Antibody replacements against a plant BolA-like protein

A tryptophan, the only one in this BolA-like protein from green plants (Viridiplantae), lay on a strand within the site covered by an antibody Fv. The structures were models, so every effect on binding should be read as a prediction rather than a measurement.

Target sequence: MAASPAVSADALKAKLESALQAESVSVVDTSGGCGAAFDVGVVSTLFEGKMLIARHRMIHDALKEEMGGIHALSIKAAWTPAQQQQQQPQQPSRAAQRIK

Starting Fv: VH: QVQLVQSGAEVKKPGSSVKVSCKASGGIFSDYKISWVRQAPGQGLEYLGEVDPLYDMANYNKKFKGRVTITADKSTSTAYMELSSLRSEDTAVYYCAREPIIVEPGEEEEQYWGQGTMVTVSS VL: DVVMTQSPLSLPVTLGQPASISCRSSQSLDSIWTGPELNWFQQRPGQSPRRLIYKASNRASGVPDRFSGSGSGTDFTLKISRVEAEDVGVYYCMQSRFRPHTFGQGTKLEIK

The predicted pose of the binder on its target:
Amino acid sequence: MAASPAVSADALKAKLESALQAESVSVVDTSGGCGAAFDVGVVSTLFEGKMLIARHRMIHDALKEEMGGIHALSIKAAWTPAQQQQQQPQQPSRAAQRIK
Amino acid sequence: QVQLVQSGAEVKKPGSSVKVSCKASGGIFSDYKISWVRQAPGQGLEYLGEVDPLYDMANYNKKFKGRVTITADKSTSTAYMELSSLRSEDTAVYYCAREPIIVEPGEEEEQYWGQGTMVTVSS
Amino acid sequence: DVVMTQSPLSLPVTLGQPASISCRSSQSLDSIWTGPELNWFQQRPGQSPRRLIYKASNRASGVPDRFSGSGSGTDFTLKISRVEAEDVGVYYCMQSRFRPHTFGQGTKLEIK
Repeated sequence: MAASPAVSADALKAKLESALQAESVSVVDTSGGCGAAFDVGVVSTLFEGKMLIARHRMIHDALKEEMGGIHALSIKAAWTPAQQQQQQPQQPSRAAQRIK
Repeated sequence: QVQLVQSGAEVKKPGSSVKVSCKASGGIFSDYKISWVRQAPGQGLEYLGEVDPLYDMANYNKKFKGRVTITADKSTSTAYMELSSLRSEDTAVYYCAREPIIVEPGEEEEQYWGQGTMVTVSS
Repeated sequence: DVVMTQSPLSLPVTLGQPASISCRSSQSLDSIWTGPELNWFQQRPGQSPRRLIYKASNRASGVPDRFSGSGSGTDFTLKISRVEAEDVGVYYCMQSRFRPHTFGQGTKLEIK
């Protein structure tokens, strides 16, 4: 593999937001700043009616161009907006912001 | 019904390599990640790394300086941990553990452990 | 690497009495998605480790309700409300927020 620029959390966030039409995305570099390991959380209406493994695949597919630079991807949340409200009532849904 | 069965004990010389297997049963193998933890005699637990078998994506503890390789074979539902350039300090029981890659909000990430594999490194 | 520090390292307890183990991390383990990424493990003599508590305060399946976990940020506690003979073993905290995942030194619980 040729030398690649380090994958950034901001780039992954933007990619997930666009590809999954996400209400909310969080990406955290868990590799101590090396850009090789990330935690992600995604809230999207596209997850409605999807089994967990399908949501996992949707996230990986959205990042397939970046996967060559990632050694670990931990999906901490792959939620519908309703599931987010169940778990984190103080974090408002991004769906409400987008509709307005 | 979930079971992780590891390969048998090994005695190795310094400088050699060891490859420990972890055969998983129960559930769909690629729905889970496999992690590896070791414990030297009388010592605490130490994380080695993990593998996501669906994408063959592995992460390693940098302490091992590239000596550890963790892989998964979906066709046999088996994960492997290989440790090269063995030293006497690598004498330990090696455990594999399994947990789901993701769970529904509020649901438990059920974790299962193998029985452990003793690796003894002696000259 | 995140350093996990347990206290005490040796914990002799009278049967039927409470026990408490402290775990401190060198970085905050809080996550907005999951809550704190702090786990407690029990290892009975001669056995594989077993997770007791995940996300700081949730009991794993099959774990008796005399075990409870609490804490957030950098300070965490495992409590056993009434120690039984089967509780003998070593208890480890582990953070799963950052790579590599790291364990505390262990706390050996013994019945005196």

Antibody residues are marked HC (heavy chain) or LC (light chain) and numbered sequentially along each chain; unmarked residues belong to the target. At the start, LC Trp33 lay across the strands against Trp79, nearby LC charges paired with Asp39 and Lys76, and the HC loops met the helix carrying Leu52, His56 and His60. Each mutant was built on the parent sequence, meaning the best design so far, and compared with it.

LC Ile32Gln, in CDR-L1, left computed binding essentially unchanged. Both side chains only grazed Ser26, so probably little hydrophobic contact was there to lose. The parent sequence stayed.

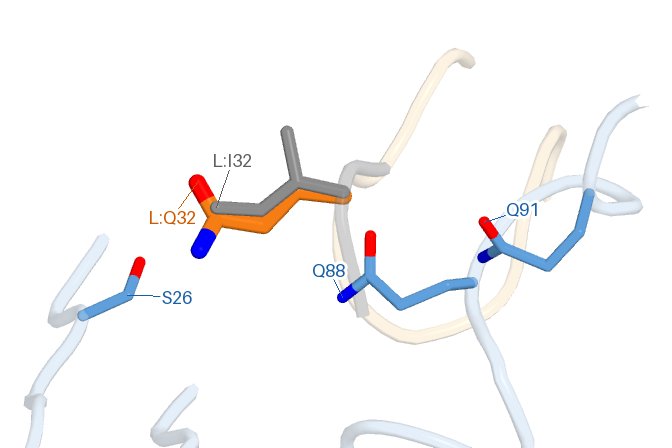
LC Ile32Gln near Ser26, Gln88 and Gln91, with the old side chain gray, the new one orange and target residues blue. In every panel, a dashed line is a polar contact in that particular model; the description keeps to bonds found in a majority of the models.

HC Ala58Thr in CDR-H2, together with LC Arg99Tyr in CDR-L3, ranked worse. The alanine had only brushed His71, whereas the arginine had formed a salt bridge with Asp39. Losing that charge pair may have mattered, but the mutant could not be placed reliably.

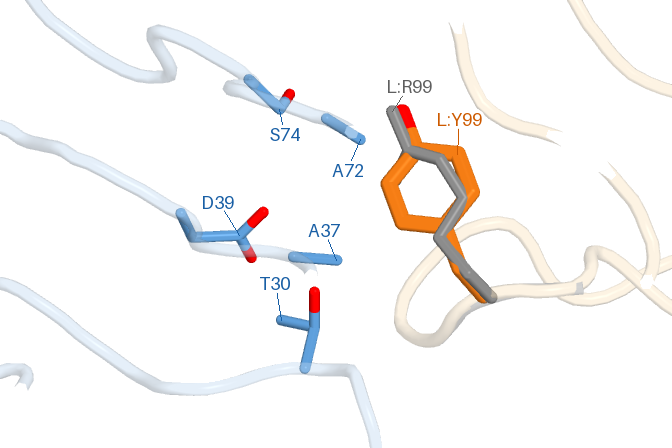
LC Arg99Tyr beside Thr30, Ala37, Asp39 and Ala72.

With HC Met57Thr in CDR-H2 and HC Ile101Trp in CDR-H3, computed binding went down. The methionine had nestled among Met67, Ile70, His71, Ala72 and Leu73, and the isoleucine against His56. No dependable model emerged; threonine may have been too short for its patch, or tryptophan too bulky.

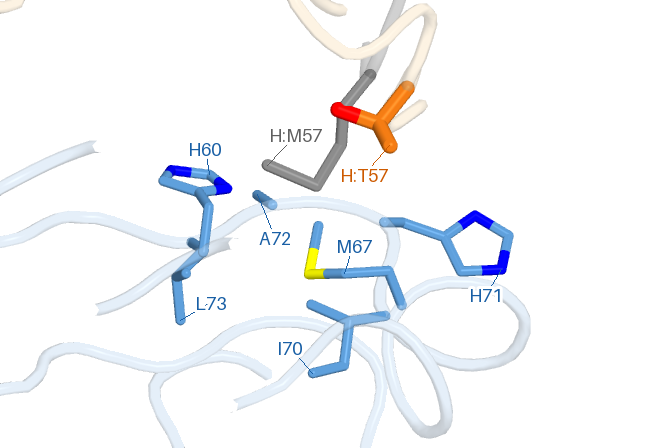
HC Met57Thr among Met67, Ile70, His71, Ala72 and Leu73.

HC Leu54Asn, in CDR-H2, ranked about level and was not kept. Leucine had skimmed Ile53, His56 and Arg57, while asparagine made no lasting contact, and HC Met57 lost touch with Ile70. The leucine apparently contributed little.

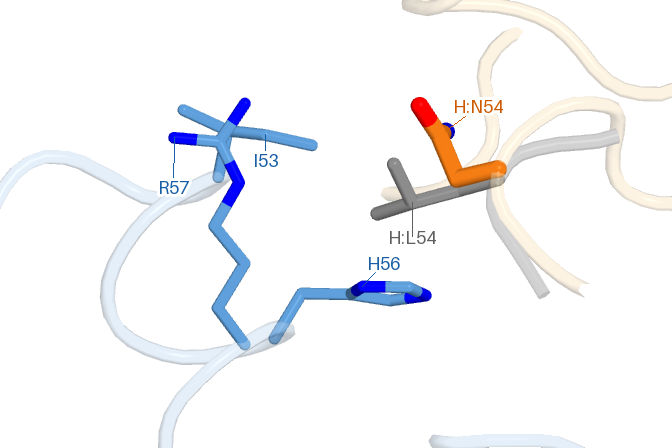
HC Leu54Asn near Ile53, His56 and Arg57.

The CDR-H2 pair HC Asp52Asn and HC Ala58Thr was predicted to strengthen binding, and this mutant became the parent sequence. Asparagine gave up the aspartate's faint contact with His56, and threonine brushed His71 as alanine had. Elsewhere, HC Ile102 gained Ile53 and LC Phe98 gained Thr30, while HC Tyr55 and HC Ile101 left His56 and HC Pro105 left Trp79. Removing a charge may have let the loops resettle, but the contacts offered no clear explanation.

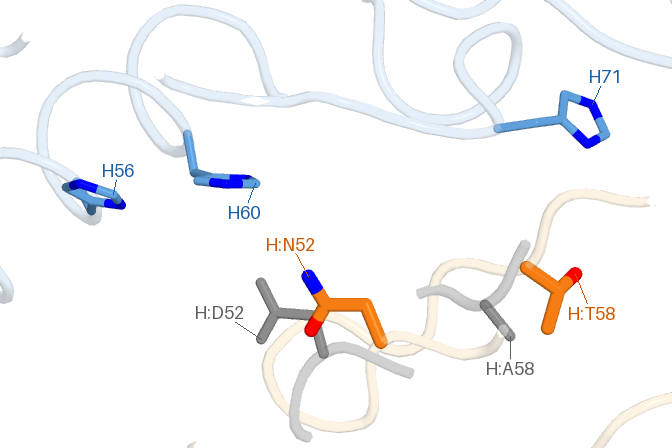
HC Asp52Asn and HC Ala58Thr with His56, His60 and His71.

HC Met57Tyr, combined with LC Ser31Leu in CDR-L1, ranked far worse. The serine had no regular partner, whereas the methionine had occupied the patch around Met67 and Leu73. A rigid ring may not fit where a flexible chain did, though without a trustworthy pose the leucine could not be excluded as the cause.

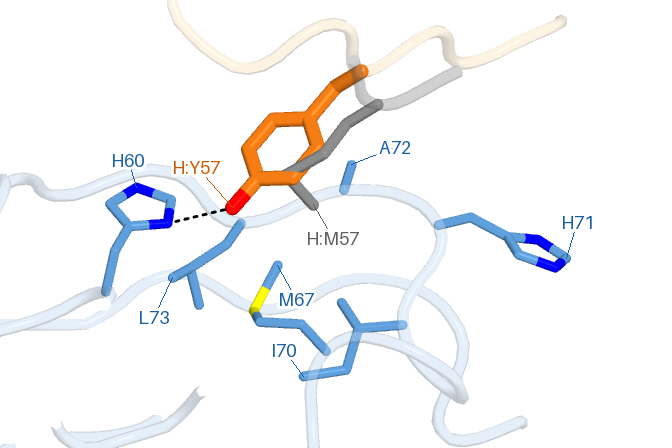
HC Met57Tyr among His60, Met67, Ile70 and Leu73.

Computed binding fell with LC Glu37Pro in CDR-L1 and LC Arg99Lys. Proline abolished the salt bridge to Lys76. In this parent sequence the arginine no longer paired with Asp39, instead touching Ala72 and making a backbone hydrogen bond with Thr30; lysine kept only the bond. LC Trp33 also traded Val43 and Trp79 for Val40, and LC Thr34 left Lys76, suggesting that proline had distorted the loop.

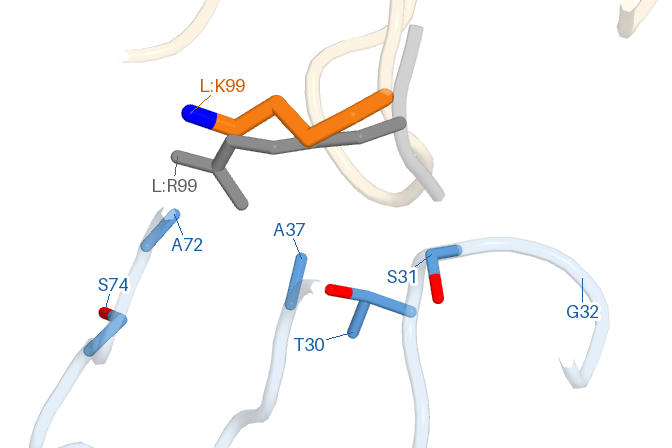
LC Arg99Lys beside Thr30, Ala37 and Ala72.

HC Tyr55Leu in CDR-H2 and HC Glu104Asp in CDR-H3 were together predicted to weaken binding greatly. The tyrosine had rested on His60 and the glutamate on Leu52. Both replacements shortened the reach toward the helix, and one removed an aromatic ring, plausible costs that the uncertain model could not separate.

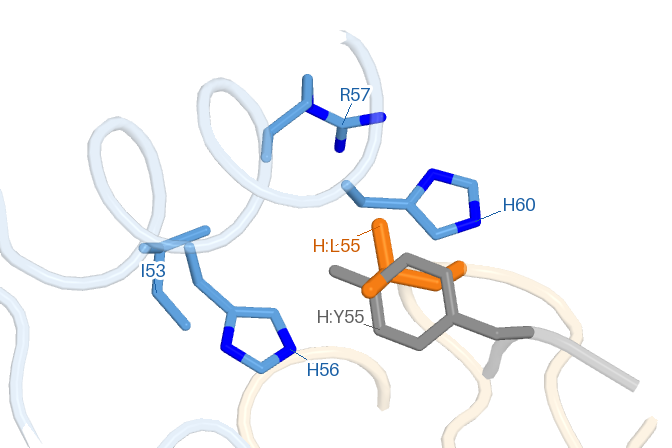
HC Tyr55Leu near Ile53, His56, Arg57 and His60.

On its own, HC Ile102Asn in CDR-H3 sent computed binding sharply down. Isoleucine had lain against Leu52, Ile53 and His56, and the mutant had no convincing placement. Since asparagine is similar in size but polar, this end of the helix seemed to need a hydrophobic partner.

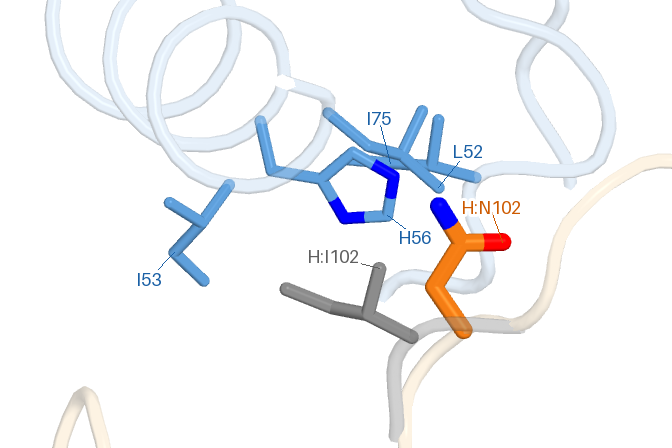
HC Ile102Asn with Leu52, Ile53, His56 and Ile75.

The mutant carrying HC Leu54Phe and LC Ser31Arg ranked much worse. Leucine had scarcely reached Ile53 and serine had no stable contact, so lost interactions explained little, and the new geometry was unresolved. Perhaps the larger side chains lacked room, or arginine brought unwelcome charge toward Lys76.

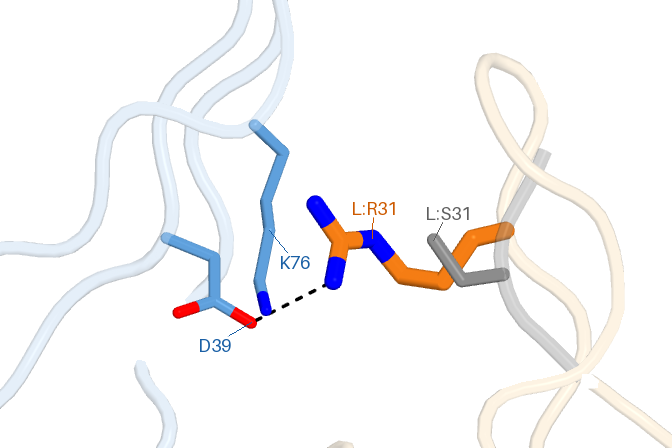
LC Ser31Arg near Asp39 and Lys76.

LC Arg99Tyr, now alone, raised computed binding and was carried forward. Tyrosine preserved the backbone hydrogen bond with Thr30 and the contact with Ala72, and added Ala37, while HC Asn59 gained His71. With the Asp39 salt bridge already gone, a ring probably suited the two alanines better than a charged chain. The same replacement had ranked worse alongside HC Ala58Thr when HC Asp52 was still present, so its value appeared to depend on the background.

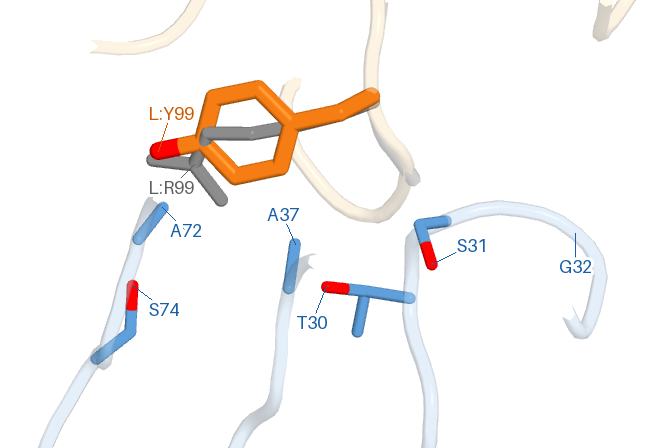
LC Arg99Tyr beside Thr30, Ala37, Ala72 and Ser74.

HC Asn52Thr with HC Thr58Lys brought a large drop in computed binding. Locally little changed: the first position still had no steady partner, and the second still grazed His71. However, HC Leu54 gained Arg57 and HC Tyr55 gained His56 and Arg57, while HC Met57 and HC Asn59 lost His71 and HC Ile102 lost Ile53. One or both positions may have acted by setting how CDR-H2 lay.

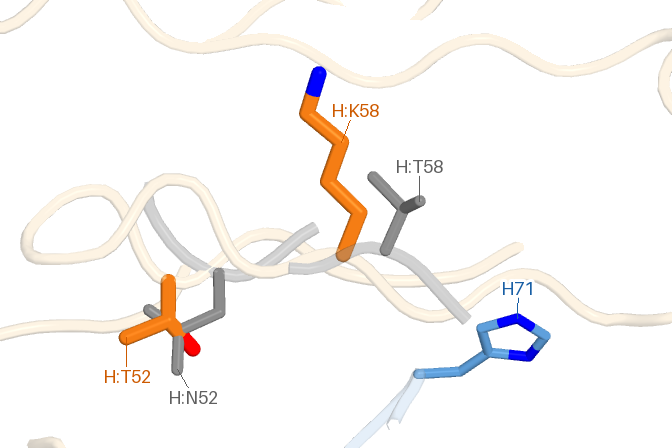
HC Asn52Thr and HC Thr58Lys with His71.

Pairing HC Ile102Gln with LC Trp33Thr in CDR-L1 was predicted to weaken binding severely. The tryptophan had spanned Ser26, Gly41, Val43, Lys76, Ala77 and Trp79, a surface threonine could hardly cover, and glutamine again put a polar group where isoleucine had met the helix. No reliable pose was found, and either loss might have sufficed.

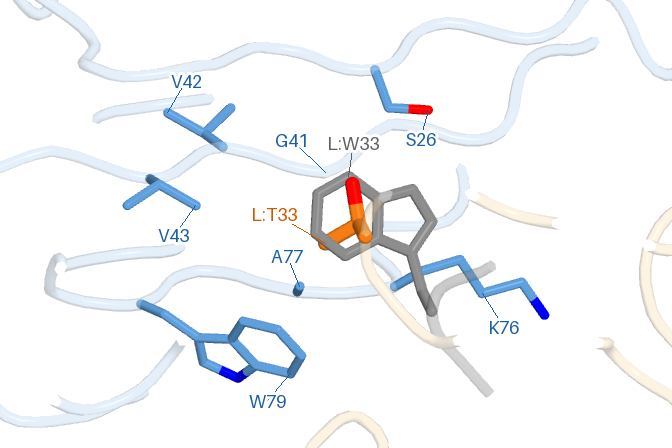
LC Trp33Thr with Ser26, Gly41, Val43, Lys76, Ala77 and Trp79.

LC Gly35Ala and LC Glu37Asp, both in CDR-L1, ranked better and entered the parent sequence. Alanine, like glycine, made no persistent contact, and aspartate retained the salt bridge with Lys76. The unchanged contacts did not explain the gain, although a stiffer loop or a shorter acid could have reduced the cost of ordering.

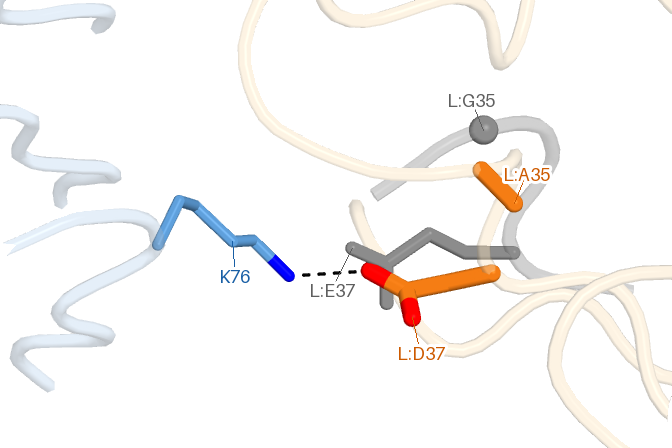
LC Gly35Ala and LC Glu37Asp near Lys76.

Computed binding went steeply down with HC Tyr55Thr and LC Tyr99Phe. Threonine still touched His60, but phenylalanine lost Ala37, Ala72 and the backbone hydrogen bond, merely brushing Thr30. The antibody shifted: HC Met57 left Leu73, HC Ile102 left Ile53 and His56, and HC Ile101 regained His56. A backbone bond needs no side-chain hydroxyl, so its loss probably reflected that movement, which either replacement could have caused.

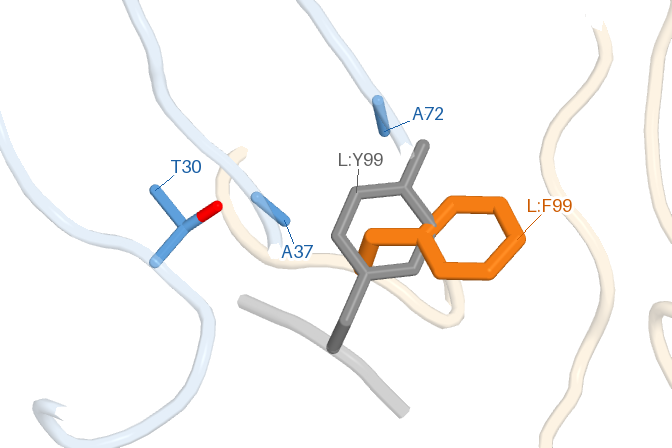
LC Tyr99Phe beside Thr30, Ala37 and Ala72.

HC Tyr55Asn plus LC Ile32Phe ranked far worse. The tyrosine had leaned on His60, while the isoleucine had only skimmed Gln88 and Gln90. The model was too uncertain to show new contacts; losing the ring at His60 was a plausible cause, as was added bulk in CDR-L1.

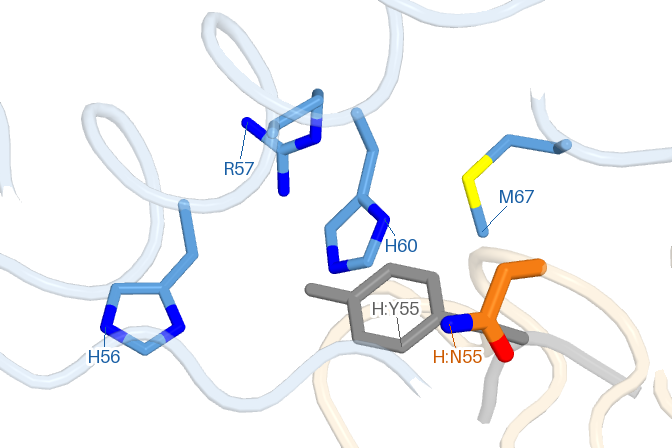
HC Tyr55Asn near His56, Arg57, His60 and Met67.

The best design carried HC Asp52Asn, HC Ala58Thr, LC Gly35Ala, LC Glu37Asp and LC Arg99Tyr. It ranked far better than the start, with a confidently predicted interface.

Final Fv: VH: QVQLVQSGAEVKKPGSSVKVSCKASGGIFSDYKISWVRQAPGQGLEYLGEVNPLYDMTNYNKKFKGRVTITADKSTSTAYMELSSLRSEDTAVYYCAREPIIVEPGEEEEQYWGQGTMVTVSS VL: DVVMTQSPLSLPVTLGQPASISCRSSQSLDSIWTAPDLNWFQQRPGQSPRRLIYKASNRASGVPDRFSGSGSGTDFTLKISRVEAEDVGVYYCMQSRFYPHTFGQGTKLEIK

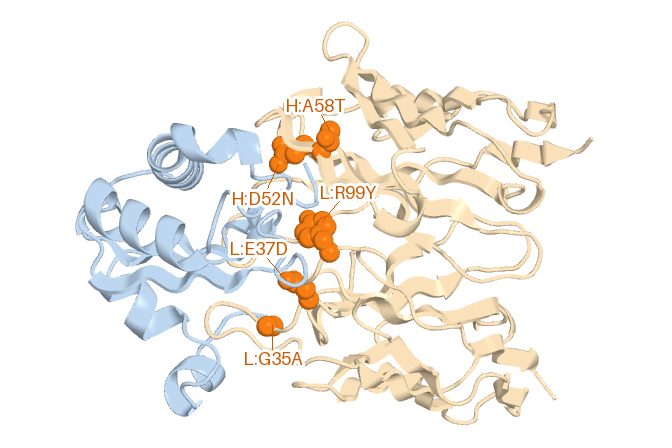
The final complex, with the target pale blue, the antibody pale orange and side chains differing from the start as orange spheres.

The predictions favored a binder with a hydrophobic HC Ile102 against Leu52 and Ile53, a flexible HC Met57 beside Met67 and Leu73, and a broad aromatic LC Trp33 across the strands at Trp79. Of these, only the isoleucine was tested alone. They also favored tyrosines at HC position 55, facing His60, and at LC position 99, over Ala37 and Ala72, the latter once HC Asn52 and HC Thr58 were in place. The preferred charges were LC Asp37, accompanied by LC Ala35, opposite Lys76, and the unvaried LC Arg97 opposite Asp39. The changes to avoid, mostly judged from paired replacements, were shrinking the hydrophobic anchors or making them polar, a ring at HC position 57, proline in place of the acid facing Lys76, bulk at LC position 31, and threonine with lysine at HC positions 52 and 58.